Antibody variants against a Mycoplasmatota thioredoxin family protein

The target was a thioredoxin family protein from Mycoplasmatota: MSTKIKETTKSGIFPAITNDKQALVVFHQKNCGACIMLEPVLEKLVEKKDVVVYKVDIHNDMEYTREVGIQGTPTILVYEFGKLVNTLVGYRSLDQLLKAL

The starting antibody Fv, numbered sequentially along each chain, was: VH: EVQLVQSGAEVKKPGSSVKVSCKASGGIFRLNAISWVRQAPGQGLEWMGVILIIGDIKNYAQKFQGRVTITADESTSTAYMELSSLRSEDTAVYYCARMDVVDTSFVYWGQGTLVTVSS VL: NFMLTQPHSVSESPGKTVTISCTRSSGSIRSLAVQWYQQRPGSAPTTVIYEDDERPSGVPDRFSGSIDSSSNSASLTISGLKTEDEADYYCQSFDDARFIAVFGGGTKLTVL

A model of the two together, with the target as the first chain:
Amino acid sequence: MSTKIKETTKSGIFPAITNDKQALVVFHQKNCGACIMLEPVLEKLVEKKDVVVYKVDIHNDMEYTREVGIQGTPTILVYEFGKLVNTLVGYRSLDQLLKAL
Amino acid sequence: EVQLVQSGAEVKKPGSSVKVSCKASGGIFRLNAISWVRQAPGQGLEWMGVILIIGDIKNYAQKFQGRVTITADESTSTAYMELSSLRSEDTAVYYCARMDVVDTSFVYWGQGTLVTVSS
Amino acid sequence: NFMLTQPHSVSESPGKTVTISCTRSSGSIRSLAVQWYQQRPGSAPTTVIYEDDERPSGVPDRFSGSIDSSSNSASLTISGLKTEDEADYYCQSFDDARFIAVFGGGTKLTVL
Repeated sequence: MSTKIKETTKSGIFPAITNDKQALVVFHQKNCGACIMLEPVLEKLVEKKDVVVYKVDIHNDMEYTREVGIQGTPTILVYEFGKLVNTLVGYRSLDQLLKAL
Repeated sequence: EVQLVQSGAEVKKPGSSVKVSCKASGGIFRLNAISWVRQAPGQGLEWMGVILIIGDIKNYAQKFQGRVTITADESTSTAYMELSSLRSEDTAVYYCARMDVVDTSFVYWGQGTLVTVSS
Repeated sequence: NFMLTQPHSVSESPGKTVTISCTRSSGSIRSLAVQWYQQRPGSAPTTVIYEDDERPSGVPDRFSGSIDSSSNSASLTISGLKTEDEADYYCQSFDDARFIAVFGGGTKLTVL
């Protein structure tokens, strides 16, 4: 796992995310095939772009998961300097993800 | 260049099993999702299941649950589909279809394997 | 779970334009990428559109894909029809819950 990809909870994201030019918050869970397929995409993304990825296991922070209103995994929140600018539900290829950033 | 080469045509008796192979070349096999899709004569494409190589995660269509087994061998870059308890309705061309999970959702198709089930 | 519905057949003359629709029954057509496959008789399918509107190398620019959120559908448009375009065409997307491929029923294109 790249040092730009961090498994964490809400408290490890805020307020740190306000200093990230571009960041993703990725909600995931165990036994999620689409989440597993997304992992190598995220690794390649952080190699190509100056982006930080915060991963949240929905079972490790159920309060934050409910607060956001997550209805499926993976869910990808796109932030710019701490401001939410896009939400993507489901698997994305690298090309699709780059288009959404 | 990405290529998928499937095993040859088979003739099977009802009640037996068939195992079709799909050898992938090019790309990184571990980063593939390999689906199996069949097409009965004159019919459309019917999805049977998928294997996500990186996590060894398998999902099967409900219609085939209990009869289909999809596996992969990373050392030979080969995926397999085994269908048991064959019936005449299982006569079809069986395709493997490969998606590289990283770069795009582009799907590469194997050439197809005809399986004929007859008494 | 959702279905993708295509017309059973379409026909059009050489040089004209045809559009093949693919309507998603529940959930948004924009949820996950839509692919289009061409299948000529006796051959394996080949990709003519992926990720809604992208053309693979070697596919003529007269093939185009689009998404219409208001009708919850995808479309394959083929302009300047040639006799070689006569084939079955399938749309396909994924059910994002389990990465399950969903195919449309297919459309037989006849070029008269």

All structures and binding effects described here were computed, not measured.

1. The first variant combined heavy-chain G55D/D103K. G55 had grazed target I36, while D103 had formed a salt bridge with target K44 and a backbone-to-backbone hydrogen bond with target D95. The pair ranked worse than the starting sequence and could not be placed reliably on the target. A lysine facing target K44 probably turned attraction into repulsion, although the two mutations were not separated.

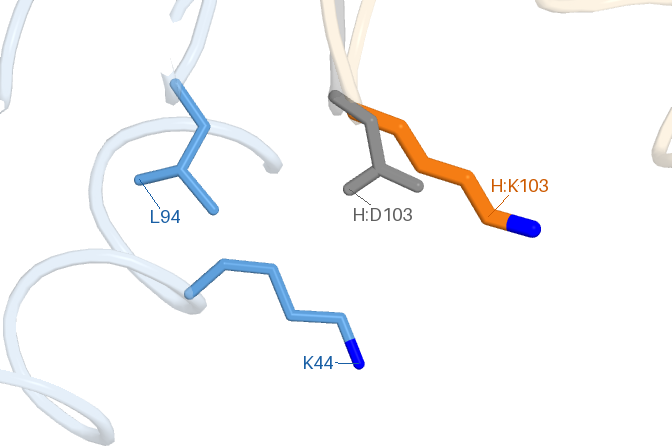
Heavy-chain D103K is shown with the old side chain gray, the new one orange, and target K44 and L94 blue. In every panel, a dashed line is a polar contact in that particular model; the text follows the consensus of the predictions, so the two can differ.

2. Heavy-chain I57V shortened a side chain that had lightly touched target G33 and I36. The predicted effect was negative. No dependable binding geometry emerged, which the loss of such marginal contacts would hardly explain.

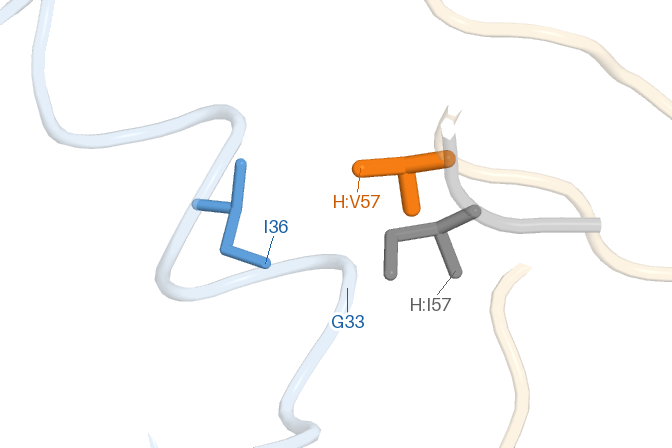
Heavy-chain I57V is laid onto the earlier design's pose beside target G33 and I36.

3. Heavy-chain N32S/I57V paired the same shortening, near target G33 and I36, with a mutation at N32, which had lacked any stable target contact. This variant ranked better and became the parent sequence. V57 kept the light contacts, and S32 just reached target M37. Since I57V alone had lost ground, the benefit pointed to N32S, perhaps through an effect on the shape of CDR-H1.

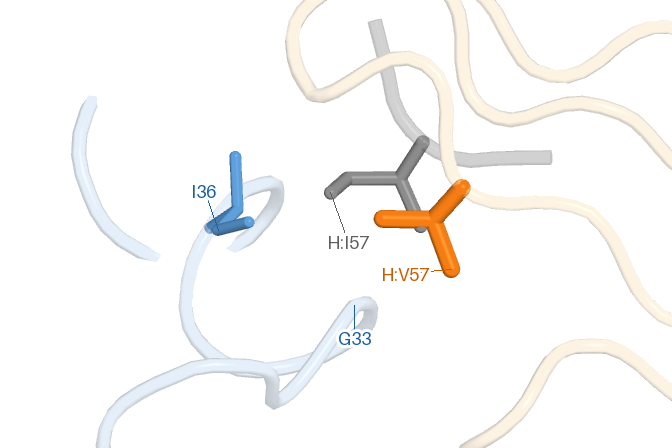
Heavy-chain I57V is shown with target G33 and I36.

4. Light-chain E54K reversed a charge that had paired with target K99 while lying near the similarly charged target D95. Predicted binding was weaker. K54 formed a salt bridge with D95 instead, and light-chain E51 lost its packing against target Q96. The new ion pair apparently did not repay what was given up.

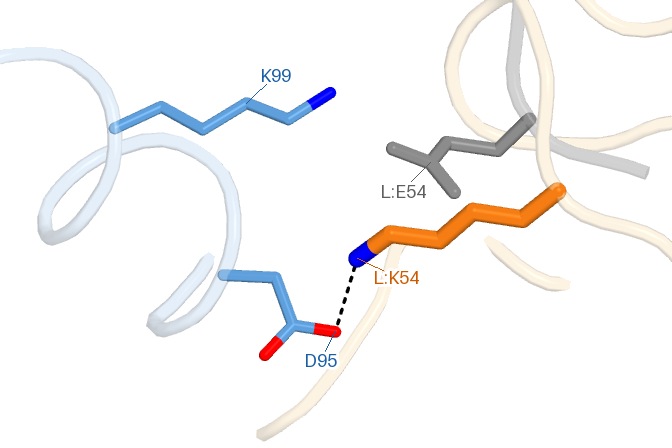
Light-chain E54K is shown with target D95 and K99.

5. Heavy-chain G55W put the largest side chain where glycine had only brushed target I36. The result was a large predicted loss, with no reliable model of the complex. This part of CDR-H2 may have lacked room for an indole ring, or needed a backbone conformation that favors glycine.

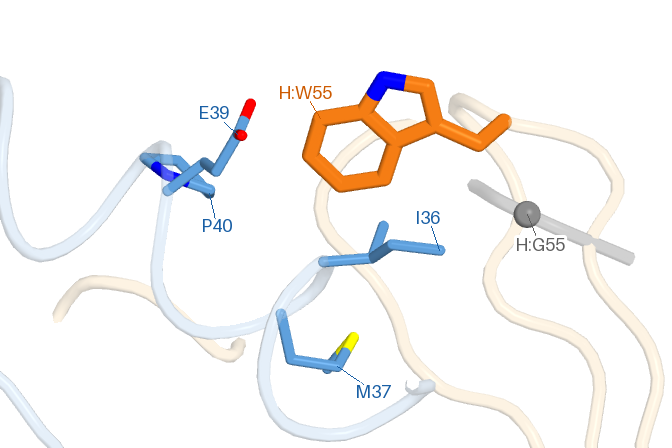
Heavy-chain G55W is shown with target I36, M37, E39 and P40.

6. Heavy-chain S105Y replaced a CDR-H3 serine that, in the parent sequence, lay just within reach of target S93 and Q96. It came out far behind in the prediction, and its placement was uncertain. A bulky, rigid ring probably could not fit against this stretch of the target.

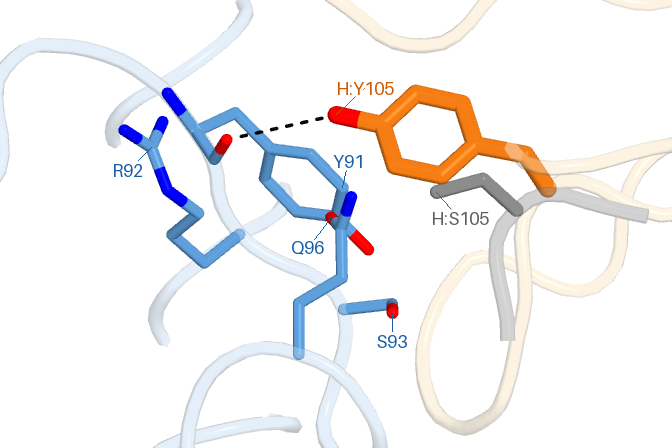
Heavy-chain S105Y is shown with target Y91, R92, S93 and Q96.

7. Light-chain D96Y changed a CDR-L3 aspartate that had made no persistent contact with the target. It brought a predicted gain and was carried forward. Y96 packed against target A34 and Y91, plausibly burying nonpolar surface that a short, charged side chain could not cover. Elsewhere, heavy-chain L52 shifted from target G33 to I36, and light-chain F99 picked up target G33. The gain came despite losing heavy-chain V102's contact with target V41 and light-chain S31's backbone hydrogen bond to target R92.

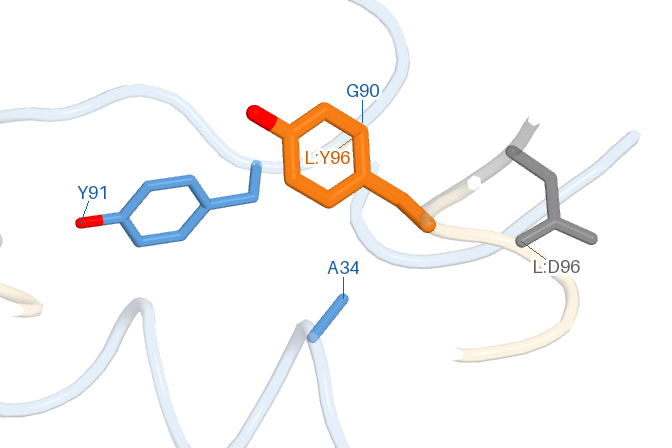
Light-chain D96Y is shown with target A34, G90 and Y91.

8. Heavy-chain V102Y enlarged a residue that had rested against target P40 and K44 and shared a backbone hydrogen bond with target L94. Predicted binding was far weaker, and no convincing bound arrangement was found. The valine likely filled a tight space where tyrosine would push the paired backbones apart.

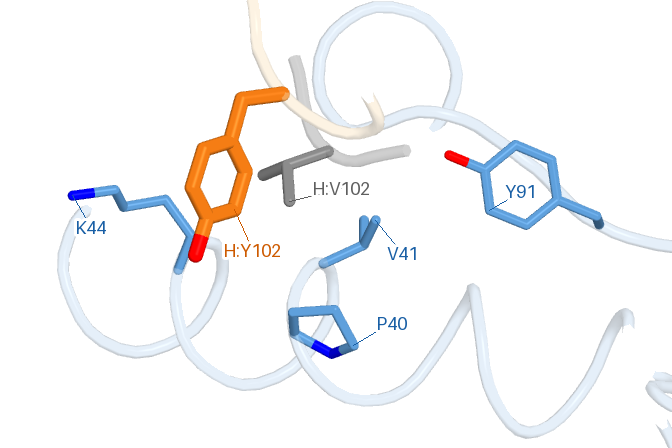
Heavy-chain V102Y is shown with target P40, V41, K44 and Y91.

9. Light-chain E51H removed a negative charge near target D95, at a residue that had hydrogen-bonded to target S93 and leaned on target Q96. The variant ranked worse. H51 kept the packing but not the hydrogen bond, and heavy-chain T104 engaged target S93 instead. Heavy-chain D103 also lost its links to target K44 and D95. Any relief of repulsion seemed outweighed by this disturbance of CDR-H3.

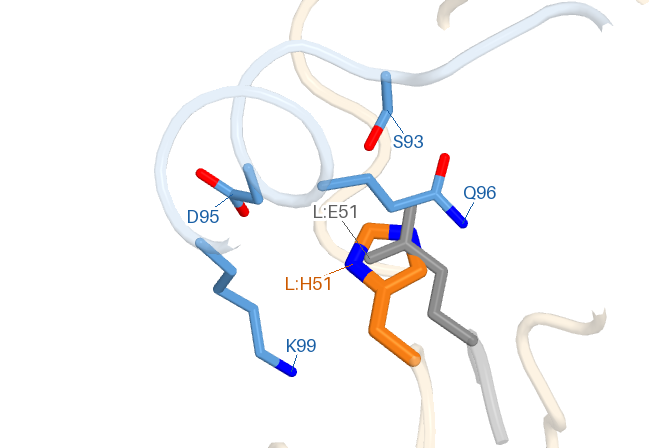
Light-chain E51H is shown with target S93, D95, Q96 and K99.

10. Heavy-chain S105L placed a hydrophobic side chain where serine had skimmed target Y91, S93 and Q96. Predicted binding was essentially unchanged, so the parent sequence stayed. L105 packed against target Y91 and S93, but the cost of putting a nonpolar group in partly polar surroundings may have cancelled that benefit.

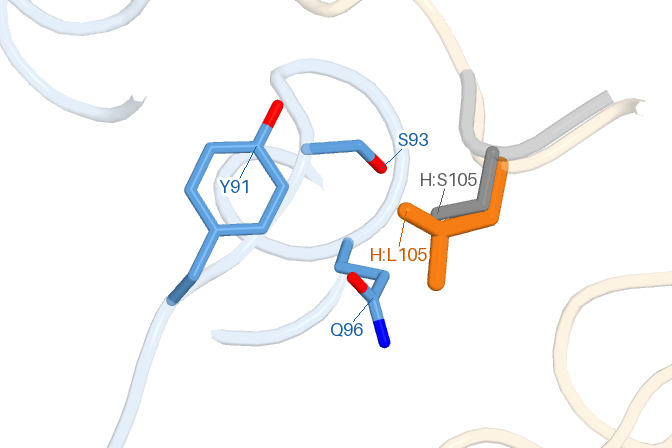
Heavy-chain S105L is shown with target Y91, S93 and Q96.

11. Light-chain E54D/F99Y combined two conservative mutations. E54 had paired with target K99 near target D95, and F99 had lain against target G33 and M37. Together they gave a predicted loss. D54 kept both charge interactions, while Y99 retained target G33 and hydrogen-bonded to its backbone but left target M37. Heavy-chain packing also shifted around target G33, I36 and V41. Losing the methionine contact may have mattered, though the shorter acid could also have contributed.

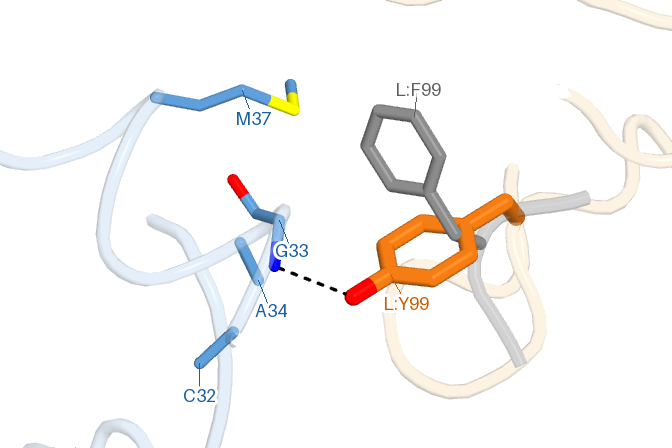
Light-chain F99Y is shown with target C32, G33, A34 and M37.

12. Light-chain P56A altered a CDR-L2 proline with no lasting target contact. It came out about level with the parent sequence and was not kept. Alanine made no stable contact either, suggesting that this position contributed little to the interface.

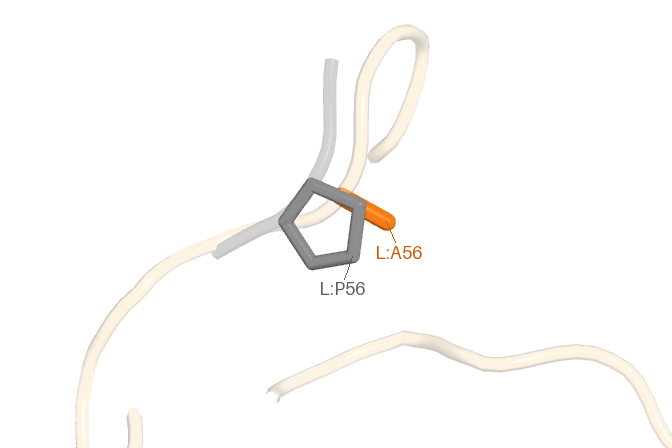
Light-chain P56A is shown with no target residue close enough to draw.

13. Heavy-chain D103L was combined with light-chain Y96D. D103 had held target K44 through its charge and target D95 through its backbone, while Y96 had covered target A34 and Y91. The predicted effect was strongly negative, leaving no trustworthy pose. Earlier parent sequences had docked with light-chain D96, so the further damage probably came from leucine's inability to pair with target K44.

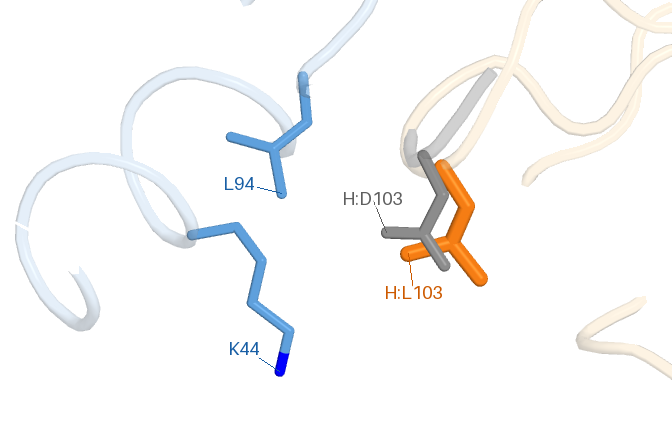
Heavy-chain D103L is shown with target K44 and L94.

14. Heavy-chain S105Q lengthened the polar side chain that had made only glancing contact with target Y91, S93 and Q96. It came out ahead in the prediction and became the parent sequence. Q105 packed against target Y91 and hydrogen-bonded to target Q96, and heavy-chain M99 also gained contact with that tyrosine. Glutamine seemed to combine the reach of leucine with a useful polar tip, while avoiding the rigid bulk of an aromatic ring.

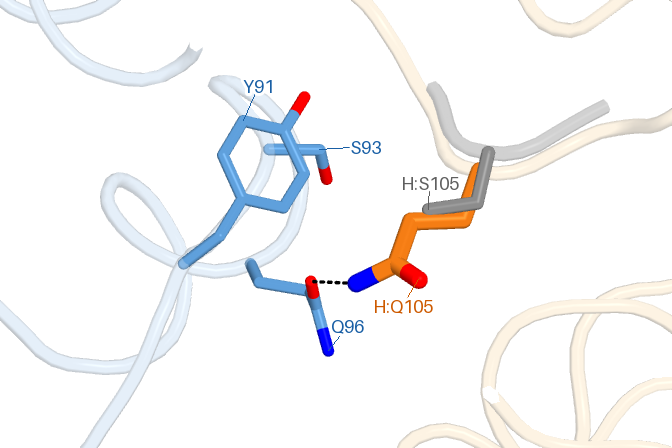
Heavy-chain S105Q is shown with target Y91, S93 and Q96.

15. Heavy-chain V101I was combined with light-chain Y96D. V101 had touched target M37 and made a backbone hydrogen bond to target Y91, and Y96 had rested on target A34, M37 and Y91. The variant ranked worse. I101 preserved both interactions, but D96 only grazed target A34 and G90, and neighboring packing shifted. Removing the tyrosine was the likelier cause, given variant 7, although V101I was never tested alone.

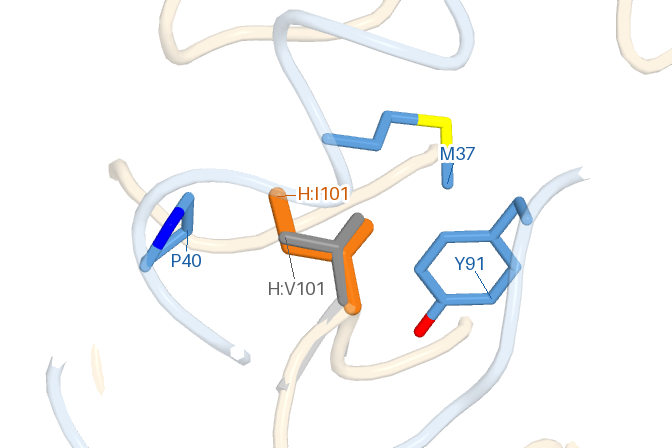
Heavy-chain V101I is shown with target M37, P40 and Y91.

The best design overall was variant 14, which carried heavy-chain N32S/I57V/S105Q and light-chain D96Y and ranked far better than the start in the prediction.

Its sequence was: VH: EVQLVQSGAEVKKPGSSVKVSCKASGGIFRLSAISWVRQAPGQGLEWMGVILIIGDVKNYAQKFQGRVTITADESTSTAYMELSSLRSEDTAVYYCARMDVVDTQFVYWGQGTLVTVSS VL: NFMLTQPHSVSESPGKTVTISCTRSSGSIRSLAVQWYQQRPGSAPTTVIYEDDERPSGVPDRFSGSIDSSSNSASLTISGLKTEDEADYYCQSFDYARFIAVFGGGTKLTVL

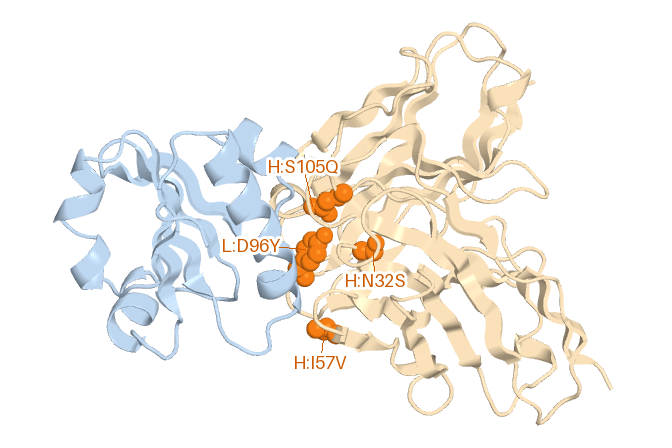
The final complex is shown with the target pale blue, the binder pale orange, and side chains that differ from the start as orange spheres.

The predictions favored nonpolar coverage of the target helix from G33 to P40 and of target Y91 in the nearby loop. Heavy-chain L31, L52, M99, V101 and V102 supplied aliphatic packing, while light-chain Y96 and F99 supplied aromatic rings. Heavy-chain residues 101 to 103 also made backbone hydrogen bonds to target Y91, L94 and D95. Acids were preferred at heavy-chain 103 and light-chain 54, opposite target K44 and K99, and glutamate at light-chain 51 beside target S93. Heavy-chain 105 did best with a flexible glutamine that could both pack and hydrogen-bond, and heavy-chain 32 with serine, at least alongside V57.

The predictions disfavored large aromatic residues at heavy-chain 55, 102 and 105, aspartate at light-chain 96, and replacing the acids that faced the target's lysines. They also argued against removing a negative charge near target D95 when that residue already made a salt bridge or hydrogen bond.